The starting design was a 120-residue nanobody set against a largely helical face of a bacterial 7,8-dihydroneopterin aldolase.

Target sequence: MNTLRLKNMKIFAYHGVNNYEKKFGAEFQIDLEITYDNNKSFISDKLKDVINYEEVYVDVEYCVKENKYNLIEALAEEILNFIMLKYTVVETSVVRVRKPFAPIKGIFDNIEFEIAKKRSDYE

Starting nanobody: QVQLQESGGGLVQAGGSLRLSCAASGSISNAYFIGWYRQAPGKQRELVAAIWGSGYIDYANSVKGRFTISRDNAANTVYLQMNSLKPEDTAVYYCNVAIRLPSGKYKNYWGQGTQVTVSS

Modelled complex:
């Protein structure tokens, strides 16, 4: 079982409940972690036998830019569903969405939502 | 519930064409995802072509320019036009539809598969 991680993808988009978030946007930070069994790629050393991380990045960017959600939870679930549907070899997926400069009172770097699913969650 | 039935598979010589059909027992007009997958003996199932609910169409690199996915919502049918077939396209082809449930979750429906064999 192999793990591929795309760490801290920075993607500008217009998610949020507040009007200023919808108008001005923000730079969202996305982590994606996927596990899969690809023993064949270890032996063959061929790109077609592994998950292409460049394609995965494009898919995540598509999900983030082509949708507009009020909640980062909904965005995270959309990304996770897209990956799990497109890449059927994936056994587990974890998505983290961070929203820097969150519009709440307090001193901290960001708010992060994490969602994880496994193949058995898709019937 | 939606039931899917693939048809149109068979034996064809290299360079030939086949058109696969996937008949759905219910409406697919609001599907989140419609896809064709294939699985060759000893290999993992791979996505070949997809239509997303947004209208985005995606193809595996190995079939770009040769395969075309389409849908007929009135007939509740999904098609895969396969041109310039190669022996490496030999596989069982599966239709898949993902539909949003009232709960907000997604349900996947799979067909039984249709065999495509491309002889050299």
């Amino acid at each position: 079982m192999n793990t591929l991680r795309l760490k801290n993808m920075k993607i500008f988009a217009y998610h949020g409940v507040n009007n200023y978030e919808k108008k001005f946007g923000a730079e969202f930070q996305i982590d994606l972690e996927i596990t899969y069994d690809n023993n064949k790629s270890f032996i063959s050393d061929k790109l077609k036998d592994v998950i292409n991380y460049e394609e995965v990045y494009v898919d995540v960017e598509y999900c983030v830019k082509e949708n507009k959600y009020n909640l980062i939870e909904a965005l995270a679930e959309e990304i996770l569903n897209f990956i799990m549907l497109k890449y059927t070899v994936v056994e587990t997926s974890v998505v983290r969405v961070r929203k820097p400069f969150a519009p709440i009172k307090g001193i901290f770097d960001n708010i992060e939502f994490e969602i994880a699913k496994k193949r058995s969650d898709y019937e | 519930q939606v039931q899917l039935q693939e048809s149109g598979g068979g034996l064809v010589q290299a360079g030939g064409s086949l058109r696969l059909s996937c008949a759905a027992s219910g409406s697919i007009s609001n599907a989140y995802f419609i896809g064709w997958y294939r699985q060759a003996p000893g290999k993992q199932r791979e996505l070949v072509a997809a239509i997303w609910g947004s209208g985005y169409i995606d193809y595996a690199n190995s079939v770009k320019g040769r395969f075309t996915i389409s849908r007929d919502n009135a007939a509740n049918t999904v098609y895969l036009q396969m041109n310039s077939l190669k022996p490496e396209d030999t596989a069982v082809y599966y239709c898949n539809v993902a539909i949003r449930l009232p709960s907000g979750k997604y349900k996947n429906y799979w067909g039984q598969g249709t065999q495509v064999t491309v002889s050299s």

All structures and effects on binding described here were predicted by computation, not measured. Residues are numbered sequentially along each chain, without an antibody numbering scheme.

The binder's Y32 and F33 in CDR1 and W52 in CDR2 gathered around target L85. CDR2 also reached target Y62, F82 and K86, while Y106 in CDR3 rested on target N81. Framework residues added contacts, including a hydrogen bond from binder Y37 to the backbone of target L85. Each candidate was made from the best design so far, called the parent sequence.

## Candidate 1: Y32→F and S54→R

Binder Y32 hydrogen-bonded to target E78 and lay against E78 and L85, while S54 in CDR2 hydrogen-bonded to target Y62. The binder with both mutations was predicted to underperform the parent sequence, which was retained. The model could not place it with confidence, so neither the missing hydroxyl nor the bulky arginine could be singled out.

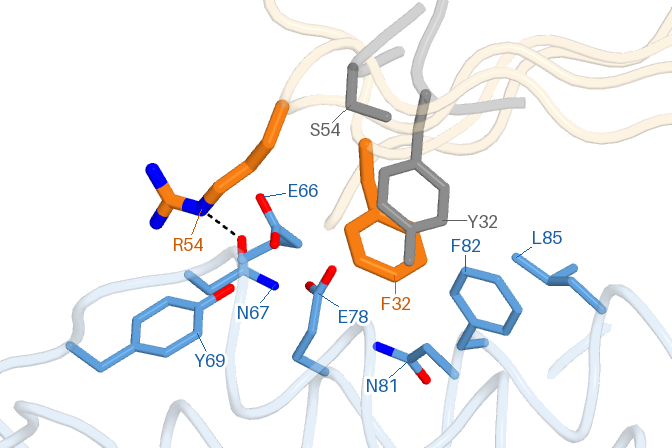
Y32→F and S54→R near target E66, N67, E78 and L85, with old side chains gray, new ones orange and target residues blue. Here and below, any dashes link polar atoms that lie close in one sampled model; the text goes by what most predictions agree on, which may be fewer bonds.

## Candidate 2: D58→F and G104→S

In CDR2, D58 formed a salt bridge with target K86 but sat near the like charge of target D59. G104 in CDR3 had no stable contact. The predicted consequence was greatly strengthened binding, and both mutations were carried forward.

F58 packed against target F82 and K86, and the S104 backbone hydrogen-bonded to target K117. Binder Y56 gained a hydrogen bond to target Y62, and binder Y106 bonded to target E77 and the E123 backbone, while framework contacts with target T88 and V89 disappeared. Trading charge repulsion for nonpolar packing plausibly helped, although neither mutation was tested alone.

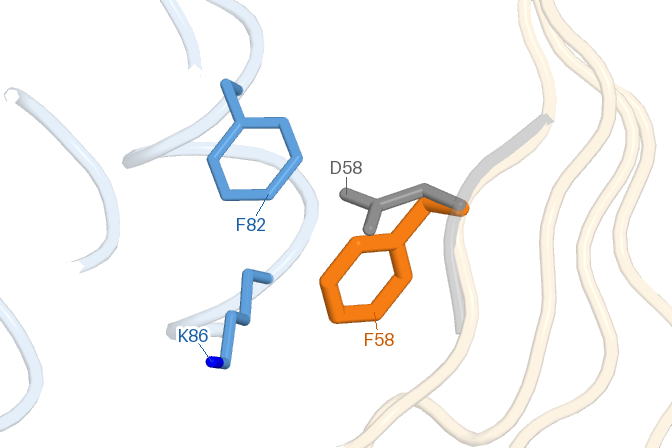
D58→F beside target F82 and K86, with the old binder laid onto the new pose.

## Candidate 3: Y56→S

Y56 in CDR2 leaned on target Y62 and hydrogen-bonded to it. The computed effect of serine on binding was favorable, and it joined the parent sequence. S56 bonded to target N67 instead, suggesting that a short polar group suited this loop edge better than a large ring.

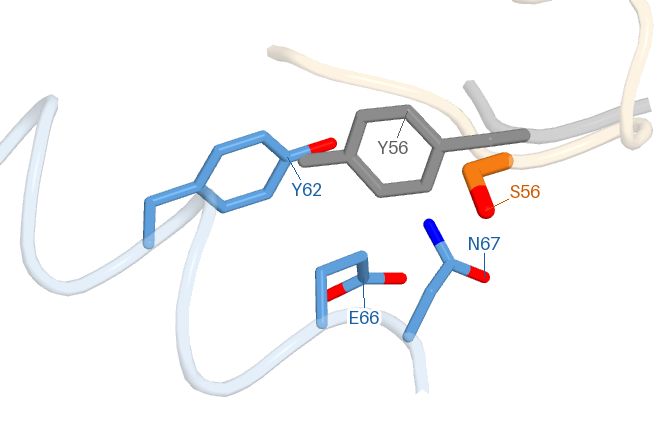
Y56→S with target Y62, E66 and N67.

## Candidate 4: F33→I

F33 in CDR1 packed against target L85. After the mutation, predicted affinity was much lower, and phenylalanine stayed. I33 still touched L85; elsewhere, binder S54 gained a hydrogen bond to target N67, and binder N108 lost one to the backbone of target Y122. The branched side chain may have shifted the binder's seating, though these contacts hardly explained so large a loss.

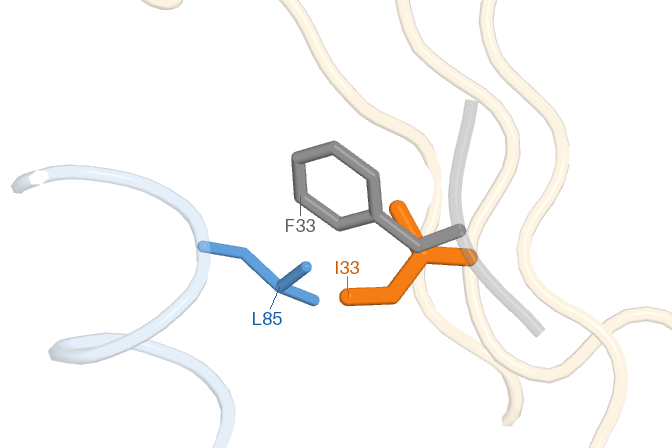
F33→I beside target L85.

## Candidate 5: R100→G

R100 in CDR3 formed a salt bridge with target E77. The glycine variant's modelled affinity stayed about level with that of the parent sequence, which was kept. Both the bridge and binder Y106's hydrogen bond to E77 vanished. These interactions probably gave little net benefit, as often happens when polar groups must shed water to pair.

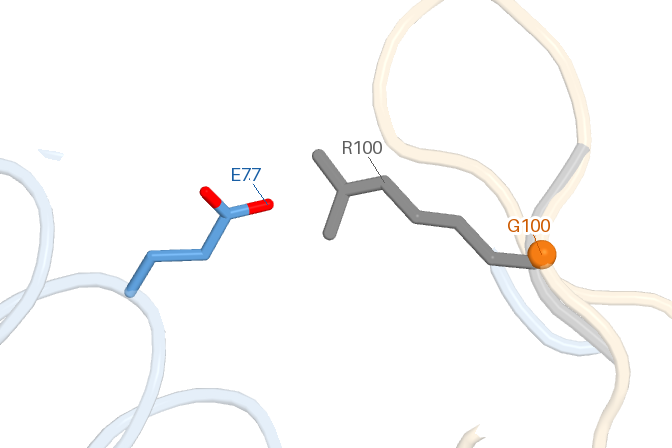
R100→G beside target E77.

## Candidate 6: W52→Y and S104→R

Binder W52 lay on target F82 and L85, and binder S104 bonded through its backbone to target K117. Together, the mutations were predicted to weaken binding, and both were dropped. Y52 contacted target Y62, E78 and F82, while R104 kept the backbone bond and added a salt bridge to target E77. That bridge may have failed to offset losing the broad indole ring, but the two effects could not be separated.

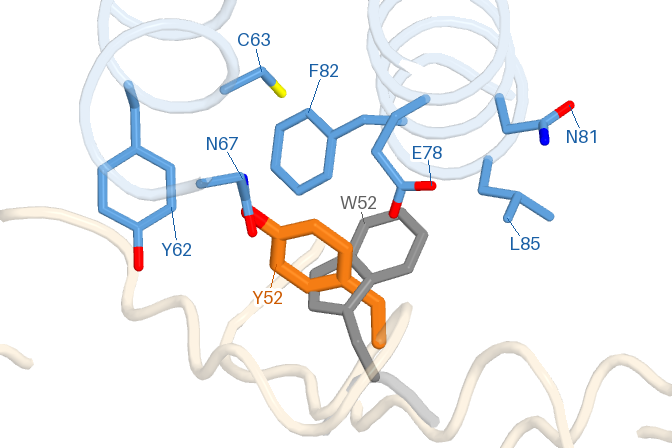
W52→Y among target Y62, E78, F82 and L85.

## Candidate 7: Y32→N

Y32 in CDR1 now hydrogen-bonded to target E78 and N81 and rested against N81. The binder with asparagine was predicted to fall far short of the parent sequence and was set aside. N32 made no lasting contact, probably because it was too short to reach tyrosine's partners.

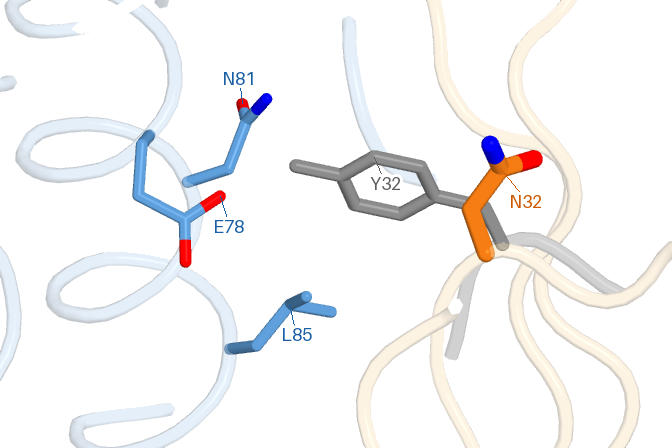
Y32→N with target E78, N81 and L85.

## Candidate 8: Y32→I and F33→L

Binder Y32 bonded to target E78 and N81, and its neighbor F33 touched target L85. The computed consequence of replacing both was weakened binding, so neither mutation was kept. I32 packed against target N81 and L85 without hydrogen bonds, and L33 remained on L85. CDR2 gained bonds to target E66 and N67, but binder N108 again lost its bond to target Y122. Aliphatic packing seemed an incomplete substitute for the aromatic pair.

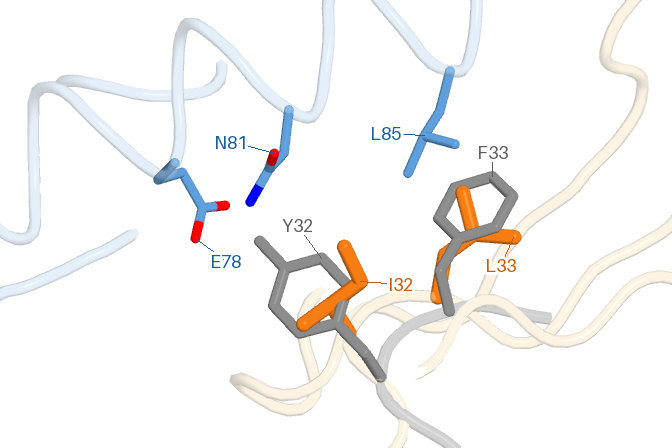
Y32→I and F33→L with target E78, N81 and L85.

## Candidate 9: F58→A

F58 in CDR2 nestled among target Y62, F82 and K86. The predicted effect of alanine was strongly unfavorable, and the parent sequence stood. Of those partners, A58 reached only F82, and binder K43 came near the like charge of target K48. Since alanine also lacks aspartate's charge, the ring's packing appeared valuable in its own right.

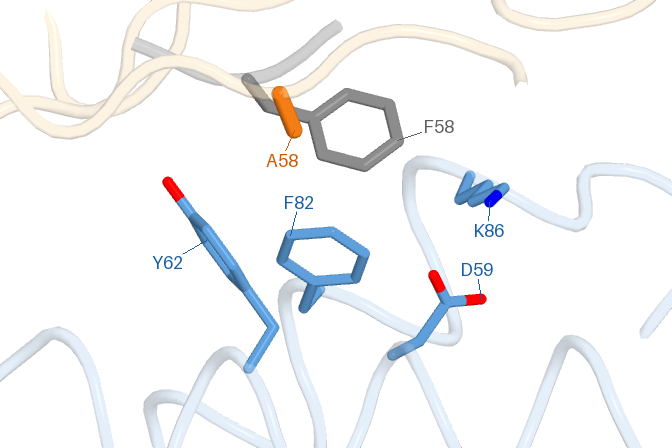
F58→A among target D59, Y62, F82 and K86.

## Candidate 10: R100→K

Binder R100 paired with target E77. After the change to lysine, expected affinity was about the same, and arginine remained. K100 preserved the salt bridge, but glycine had done as well without it, suggesting a tolerant position.

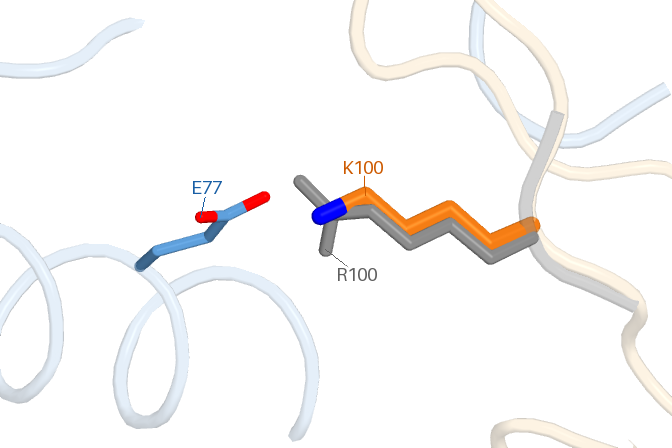
R100→K beside target E77.

## Candidate 11: N108→Q

N108 in CDR3 hydrogen-bonded to the backbone of target Y122 and paired backbone to backbone with E123, the target's last residue. The glutamine variant's predicted affinity rose above that of the parent sequence, which it replaced. Q108 made the same bonds. Its extra methylene may have eased their geometry, but the contacts alone did not explain the gain.

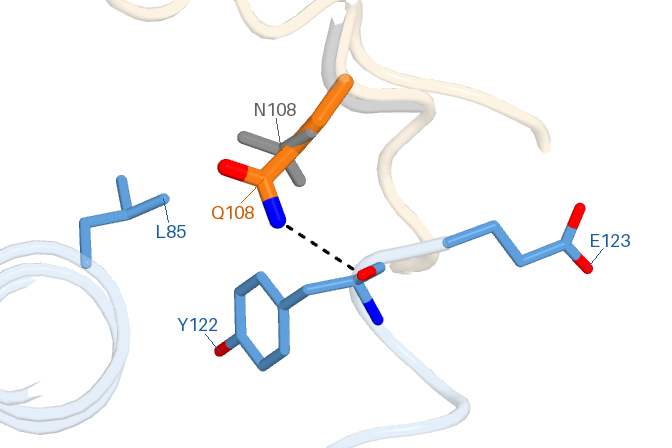
N108→Q with target L85, Y122 and E123.

## Candidate 12: Y32→H

Binder Y32 both packed against and hydrogen-bonded to target E78 and N81. Histidine was predicted to weaken binding and was not adopted. H32 kept the hydrogen bonds but lost the packing, implying that the larger ring's surface also mattered.

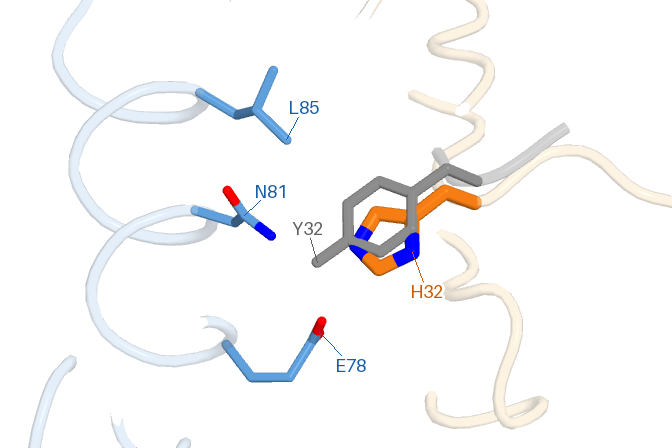
Y32→H with target E78, N81 and L85.

## Candidate 13: Y32→W

The same binder tyrosine, bonded to target E78 and N81, was exchanged for a larger aromatic. The binder with tryptophan was predicted to underperform the parent sequence, so tyrosine stayed. W32 lay against target N81 and L85 but formed neither hydrogen bond. Taken with histidine, this suggested that the site rewarded packing and polar bonding together.

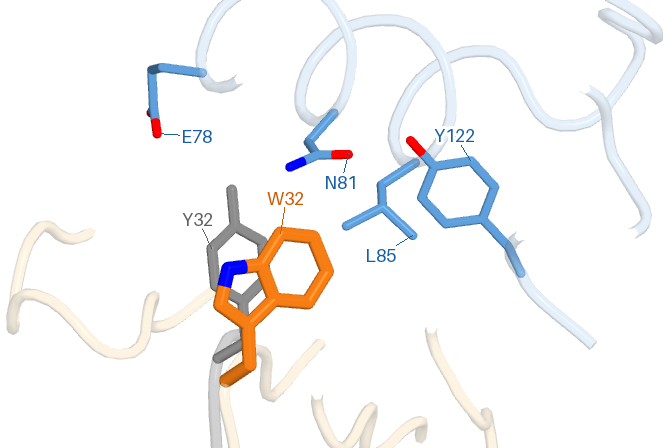
Y32→W with target E78, N81, L85 and Y122.

## Candidate 14: Y106→I

Y106 in CDR3 hydrogen-bonded to target E77 and N81, packed against N81 and Y122, and paired its backbone with those of target D121 and E123. The modelled consequence of isoleucine was roughly preserved binding, and the parent sequence was retained. I106 lost the side-chain bonds but kept the packing and backbone pairing, which probably mattered more. New contacts from binder L47 to target F82 and binder Q108 to target L85 may also have compensated.

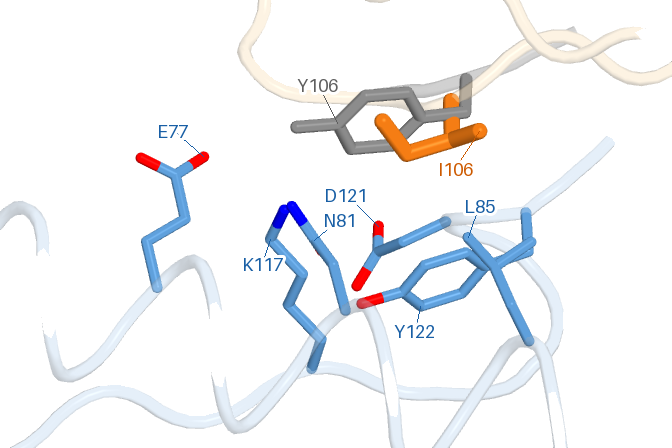
Y106→I with target E77, N81, D121 and Y122.

## Candidate 15: Q108→Y

Binder Q108 hydrogen-bonded to the backbones of target Y122 and E123. The computed effect of tyrosine was strongly unfavorable, and glutamine was kept. Y108 packed against target L85 and Y122, and binder Y37 gained packing on L85, but both bonds were lost. The added surface apparently could not replace this hold on the target's tail.

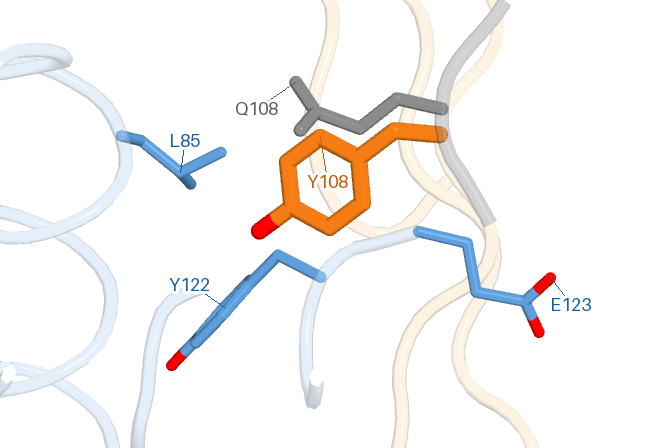
Q108→Y with target L85, Y122 and E123.

## Candidate 16: S54→V

S54 in CDR2 only grazed target N67. After the mutation, predicted affinity was higher, and valine was carried forward. V54 likewise just brushed N67, so the benefit may have been indirect. Binder W52 left target L85 and gained packing and a hydrogen bond with target Y62. Binder L47 also met target F82, while binder Y106 lost its bond to target E77.

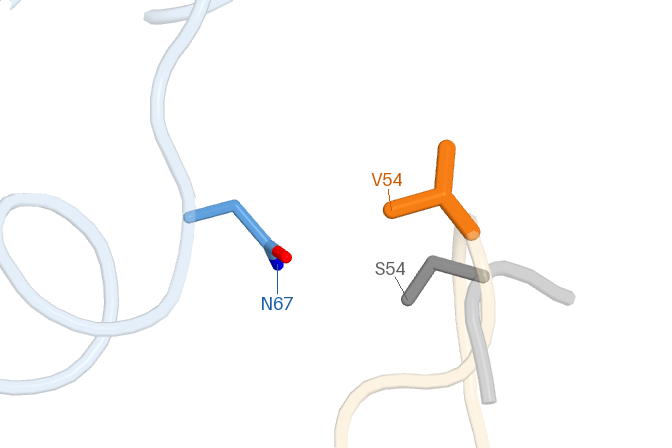
S54→V beside target N67.

## The resulting design

The best design was candidate 16, which carried S54→V, Y56→S, D58→F, G104→S and N108→Q. Its interface was modelled with confidence, and it was predicted to bind far better than the starting design.

Final sequence: QVQLQESGGGLVQAGGSLRLSCAASGSISNAYFIGWYRQAPGKQRELVAAIWGVGSIFYANSVKGRFTISRDNAANTVYLQMNSLKPEDTAVYYCNVAIRLPSSKYKQYWGQGTQVTVSS

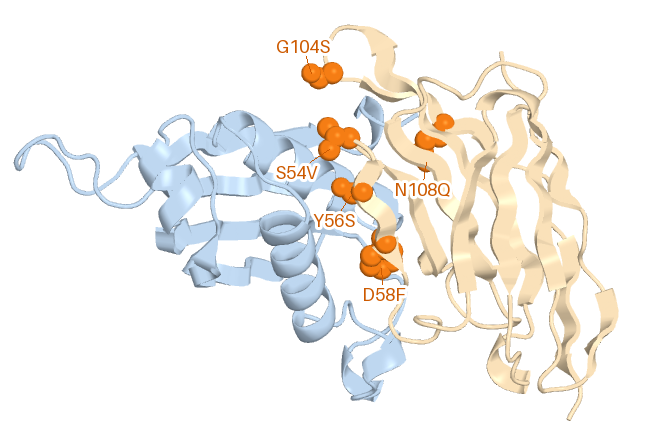
The whole final complex, with the target pale blue, the binder pale orange and the side chains that differ from the start as orange spheres.

## What this target wanted

The predictions favored aromatic side chains over the helical patch of target Y62, F82 and L85: phenylalanine at binder positions 33 and 58 and, less certainly, tryptophan at 52. At binder position 32 they favored tyrosine, which both packed against and hydrogen-bonded to target E78 and N81. Near target N67, they preferred the binder's compact V54 and small, polar S56.

In the favored models, CDR3 held the target's tail largely through backbone hydrogen bonds from positions 104, 106 and 108. Glutamine was the best residue tried at 108, and either tyrosine or isoleucine served at 106, while bonds to target E77 appeared dispensable. The predictions argued against removing the rings at binder positions 33 and 58, replacing binder Y32, or trading the hydrogen bonds of binder Q108 for aromatic bulk.